# Editing a nanobody against a DUF493 domain-containing protein

The starting design was a 114-residue nanobody (VHH) modelled against a DUF493 domain-containing protein from Candidatus Sulfidibacterium hydrothermale. All structures and outcomes were computed, not measured, with each effect taken from a comparison of predicted complexes.

Target sequence: MTDDSQKQGKIEMESTAPIQLSNQELQFPVTYRLKAVMATTLSDVENKQQLIDVFNKLDVRYLYQGRNKSSKETYVSFTYEVTLNDRQTMNRLYALLKEIENLKFAL

Starting design: QVQLVESGGGLVQAGGSLRLSCAASGSTSSINAMGWYRQAPGKQRELVAAINIPGIIYYADSVKGRFTLSRDNAKNTVYLQMNSLKPEDTAVYYCNVFATGEYWGQGTQVTVSS

Structure prediction before any mutation:
């Protein structure tokens, strides 16, 4: 199947079978650092607001941790500490983030 | 804190395959994401593939369908299977781990000859 989001300049997001980042399955609630990489074609304020709108829509607790720009300033990343109560909310979060045109990927 | 051991680069003919591996050790319980970036001469370092905490895998458009990221759950090791290699895939490939900090491997050269 072809994912049309690639035609809009985004890196395509794919979900595969669960792969543990550590030796243990995820336990909810989970708190982790989410890194969103976004194009610098919008201001920091505009980019951050798009992220915050998603967090608020899903009632996700978040705490801003900072930003970094790439060496050529084509991309900027924003890091938020987020707390997710269940897998369904996590899946919804990443589905909504995928809809943000200016977002390249979220780790 | 996190130590990365990369392997698998080299010289290969166009159309060939390589498999890169990156094993993470140390404070691995804090790892949020692992993956591969690459940098060709005169170009920005770019994401090739990464897996995040929910298990979502991202691929650069230029490698979709040809490269596959996978992970060995028991070893905190990620693999990048690179098939149908093209000369434009020639670059230094870096393992990257995003955790409390950001950690990079030493880089491994992949050279694809025509």
């Amino acid at each position: 199947m072809t994912d049309d989001s690639q035609k809009q300049g985004k890196i395509e997001m794919e979900s595969t079978a669960p792969i543990q980042l550590s030796n243990q399955e995820l336990q909810f609630p989970v708190t982790y650092r989410l890194k969103a990489v976004m194009a610098t074609t919008l201001s920091d304020v505009e980019n951050k607001q798009q992220l915050i709108d998603v967090f608020n829509k899903l009632d996700v607790r978040y705490l801003y941790q900072g930003r970094n720009k790439s060496s050529k300033e084509t991309y900027v990343s924003f890091t938020y500490e987020v707390t997710l109560n269940d897998r369904q909310t996590m899946n919804r979060l990443y589905a909504l983030l995928k809809e943000i045109e200016n977002l390249k990927f979220a780790l | 804190q996190v130590q990365l051991v990369e392997s698998g680069g080299g010289l290969v003919q166009a159309g060939g395959s390589l498999r890169l591996s990156c094993a993470a050790s140390g404070s691995t319980s804090s790892i949020n994401a692992m993956g591969w970036y690459r940098q060709a001469p005169g170009k920005q370092r770019e994401l090739v593939a990464a897996i995040n905490i929910p298990g979502i895998i991202y691929y650069a458009d230029s490698v979709k369908g040809r490269f596959t990221l996978s992970r060995d759950n028991a070893k905190n090791t990620v693999y990048l299977q690179m098939n149908s290699l093209k000369p434009e895939d020639t670059a230094v490939y870096y393992c990257n781990v995003f955790a409390t900090g950001e950690y990079w491997g030493q880089g491994t050269q992949v050279t694809v000859s025509s």

Numbering is sequential along each chain, not an antibody scheme, and residues belong to the binder unless labelled as the target's. CDR2 lay across a largely hydrophobic surface that included target Y32, M90, Y94, F105 and L107. CDR3 met target strand residues R33 and K35, while the framework reached the target's N-terminal region and a loop around its K72.

## 1. A99P

The model suggested that A99P left affinity where it was. In CDR3, alanine had grazed target R33, whereas proline packed against target K35 in a different pose. The exchange brought no apparent advantage, and the starting design remained the current lead.

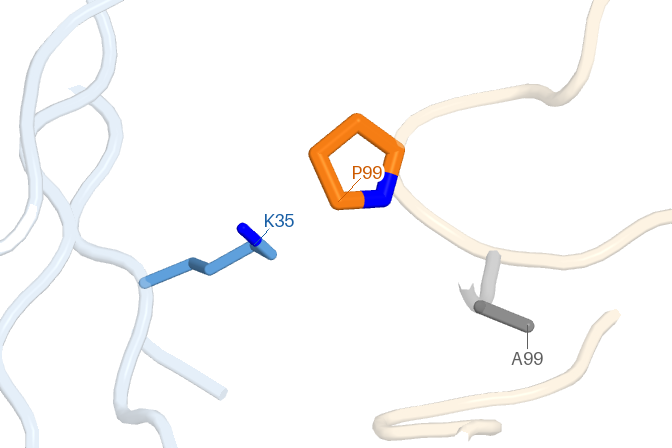
A99P beside target K35, with the old binder overlaid on the new pose (old side chain gray, new orange, target residues blue). Throughout, dashed lines are the polar contacts of just the one model drawn; only those that persist from model to model count as bonds in the text.

## 2. N32S

N32S was likely an improvement, and became the current lead. This CDR1 asparagine had only brushed target L21, Y32 and R33. Serine packed against target R33 and hydrogen-bonded to its backbone, perhaps because a shorter side chain could approach the strand more closely.

The pose also shifted. A50 gained contact with target L107 as A33 lost it, N52 moved its hydrogen bond from the target A106 backbone to target Y94, and P54 left that tyrosine.

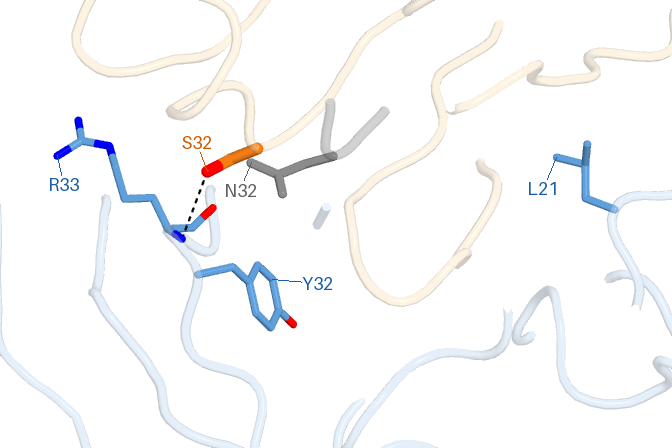
N32S with target L21, Y32 and R33.

## 3. P54L

In predicted binding, P54L made the design superior to the current lead, and it was carried forward with N32S. The CDR2 proline had touched target Y32 and M90. Leucine kept both and added target L26, V30, L84 and Y94, probably filling this hydrophobic pocket better than the compact proline ring.

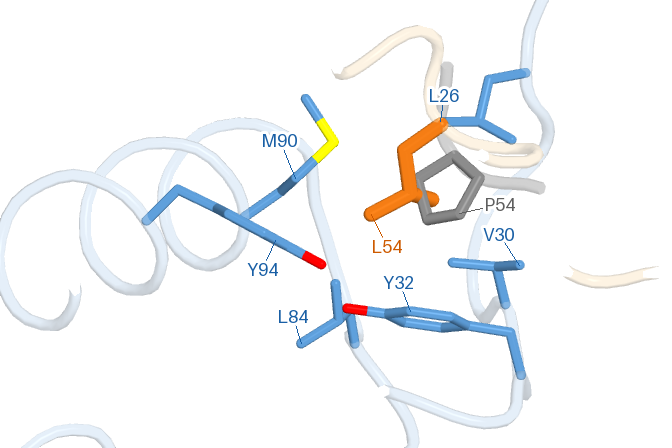
P54L with target L26, V30, Y32, L84, M90 and Y94.

## 4. N52F

The N52F variant was predicted to be a far worse binder than the current lead, and was dropped. In CDR2, asparagine had hydrogen-bonded to target Y94 and rested against target L107. Phenylalanine cannot make that bond and may have been too bulky, but the variant yielded no reliable pose to inspect.

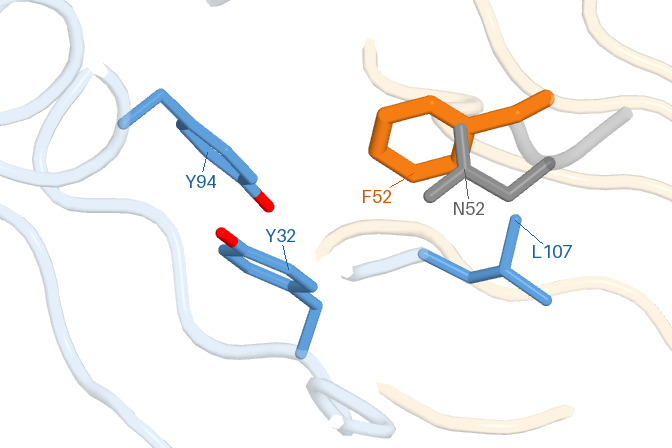
N52F with target Y32, Y94 and L107.

## 5. F98I

According to the model, F98I left affinity about unchanged, so it was not kept. The CDR3 ring had lain against target R33, K35 and T79. Isoleucine retained only target K35, and A99 lost a backbone hydrogen bond to target R33. These losses do not explain the even result.

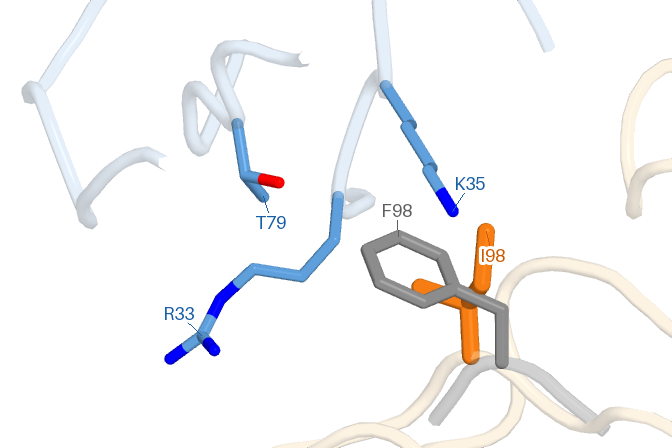
F98I with target R33, K35 and T79.

## 6. Y58F

Y58F was likely a wash, and the current lead stood. The CDR2 tyrosine had packed on target F105, while phenylalanine met target M13, Y94, A106 and L107. The shifted pose added hydrophobic contacts but also brought D61 near the like-charged target E12, which may have offset them.

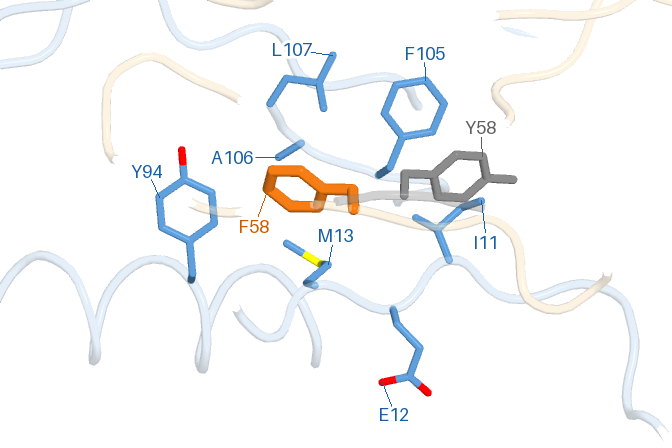
Y58F with target I11, E12, M13, Y94, F105, A106 and L107.

## 7. L54V

L54V presumably left binding on par with the current lead, and leucine stayed. Valine no longer reached target V30 or L84 but held target L26, Y32, M90 and Y94. A shorter branched hydrophobe therefore seemed sufficient for the pocket.

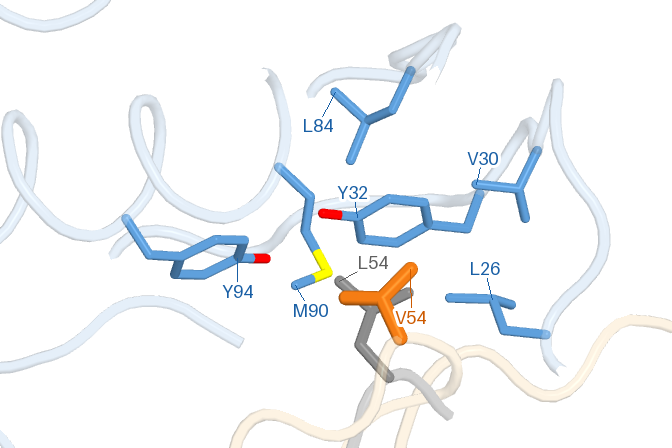
L54V with target L26, V30, Y32, L84, M90 and Y94.

## 8. Y58N

The Y58N variant was modelled as about as good a binder as the current lead, and was not adopted. Asparagine gave up the ring's contact with target F105, instead touching target L107 and hydrogen-bonding to the target A106 backbone. Together with Y58F, this suggested that the position could accommodate quite different chemistry.

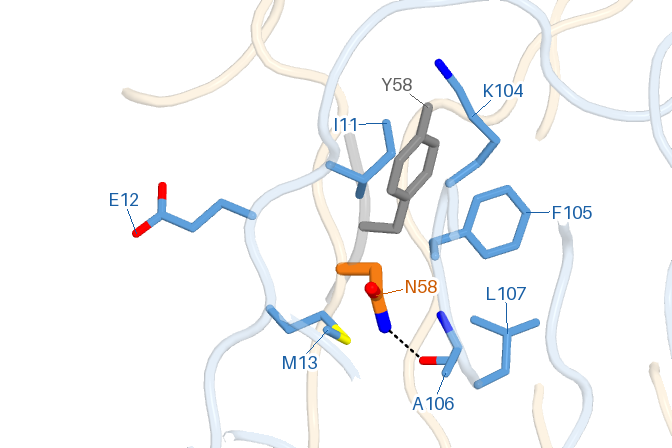
Y58N with nearby target residues, including F105, A106 and L107.

## 9. I51V

The model indicated that I51V left affinity much as before. This CDR2 isoleucine had scarcely reached target T16, and valine packed against target I19 and L21 after a shift in pose. The new contacts brought no evident benefit, and isoleucine was retained.

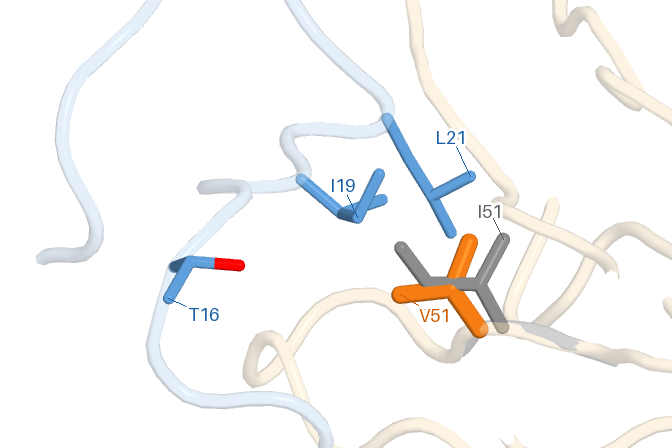
I51V with target T16, I19 and L21.

## 10. T100E

T100E probably made little difference, and was set aside. In CDR3, the threonine's backbone had hydrogen-bonded to target R33. Glutamate only skimmed that arginine, forming no salt bridge despite its complementary charge.

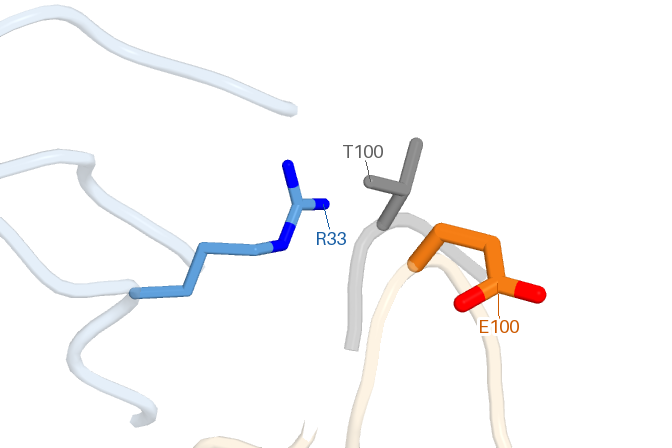
T100E beside target R33.

## 11. I56E

In modelled binding, I56E made the design far inferior to the current lead, and it was discarded. The CDR2 isoleucine had packed against target Y94, whereas glutamate formed a salt bridge with target K98. As the pose moved, N52 traded its bond to target Y94 for one to the target A106 backbone, S32 lost packing on target R33, and L54 left target L26. The ion pair apparently could not make up for disturbing the hydrophobic patch.

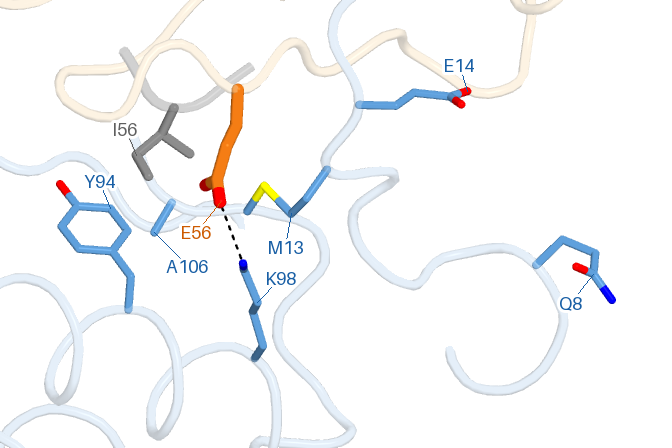
I56E with nearby target residues, including Y94, K98 and A106.

## 12. S32A

The S32A variant was expected to bind about as well as the current lead, which kept its serine. Alanine still packed on target R33 but lost the hydrogen bond to its backbone. This suggested that the earlier gain over asparagine owed more to small size than to the hydroxyl.

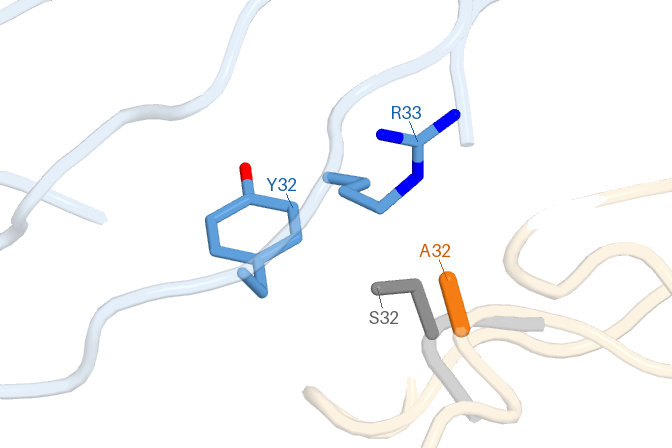
S32A with target Y32 and R33.

## 13. Y59S

The model placed the affinity of Y59S close to that of the current lead, and the edit was not kept. The CDR2 tyrosine had made only glancing contact with target E14, and serine made no consistent contact, so there was probably little to lose.

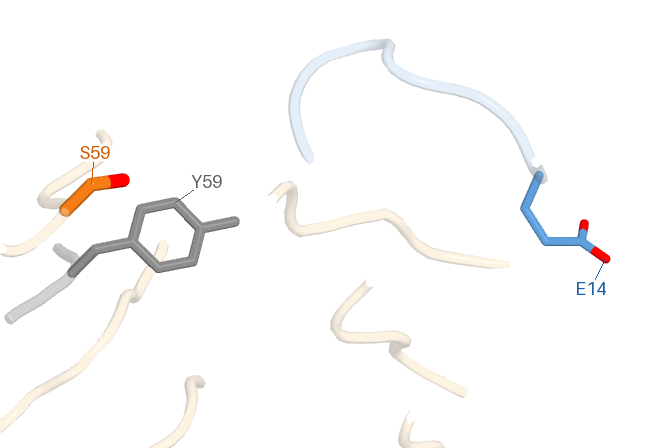
Y59S beside target E14.

## 14. N52G

N52G was likely a large setback, and asparagine stayed. Glycine lost the hydrogen bond to target Y94 and hardly met target L107. S32 also came away from target R33, and A50 from target L107. Since both phenylalanine and glycine fared badly, asparagine's moderate size and polar amide probably helped hold the pose.

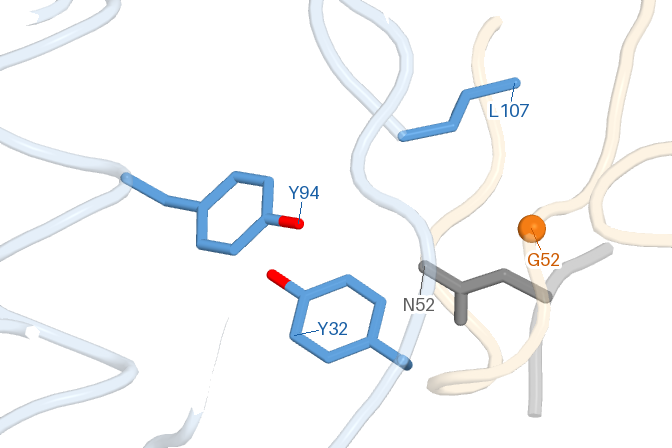
N52G with target Y32, Y94 and L107.

## 15. A50R

A50R presumably made binding far inferior to that of the current lead, and was rejected. The CDR2 alanine had sat against target L107. A long, charged arginine may not fit beside that leucine, although no dependable pose emerged to confirm this.

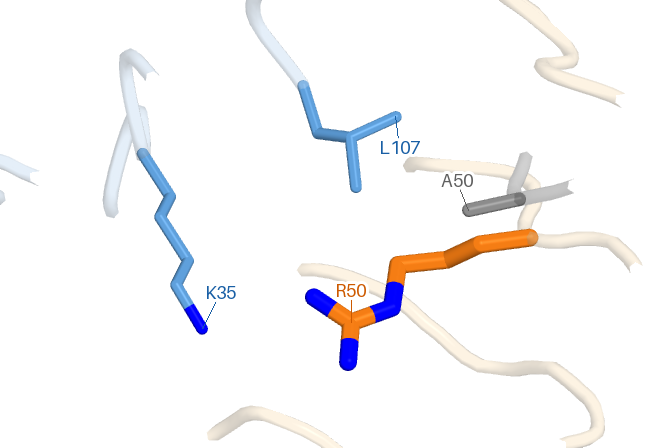
A50R with target K35 and L107.

## 16. E102D

The E102D variant was predicted to be about as good a binder as the current lead, so glutamate was retained. Both acids formed a salt bridge from CDR3 to target K35, suggesting that the pairing tolerated a shorter side chain.

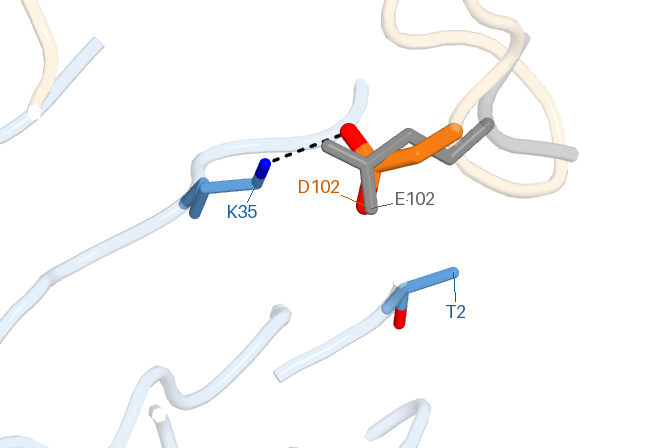
E102D with target T2 and K35, the old binder overlaid on the new pose.

## The final design and what the target wants

The best design overall carried N32S and P54L. It was predicted to bind far better than the starting design, with moderate confidence in the modelled interface.

Final design: QVQLVESGGGLVQAGGSLRLSCAASGSTSSISAMGWYRQAPGKQRELVAAINILGIIYYADSVKGRFTLSRDNAKNTVYLQMNSLKPEDTAVYYCNVFATGEYWGQGTQVTVSS

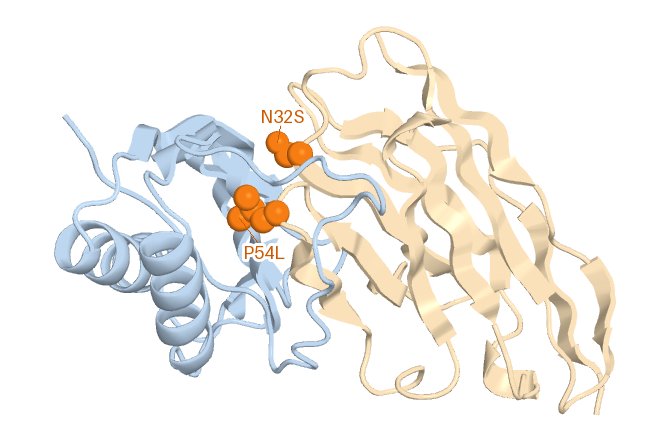
The whole final complex, with the target pale blue, the binder pale orange and side chains that differ from the start as orange spheres.

The predictions favor an interface centered on CDR2: leucine or valine at 54 in the pocket lined by target L26, Y32, M90 and Y94, a hydrophobe such as isoleucine at 56 against target Y94, asparagine at 52 bonded to that tyrosine, and a small residue such as alanine at 50 against target L107. They also favor serine or alanine at 32 beside target R33. Either acid at 102 paired with target K35, though the need for that charge was untested.

Positions 51, 58, 59 and 98–100 tolerated the substitutions tried, without predicted gain. The changes to avoid were charged side chains at 50 or 56 and replacement of N52 by a bulky ring or glycine.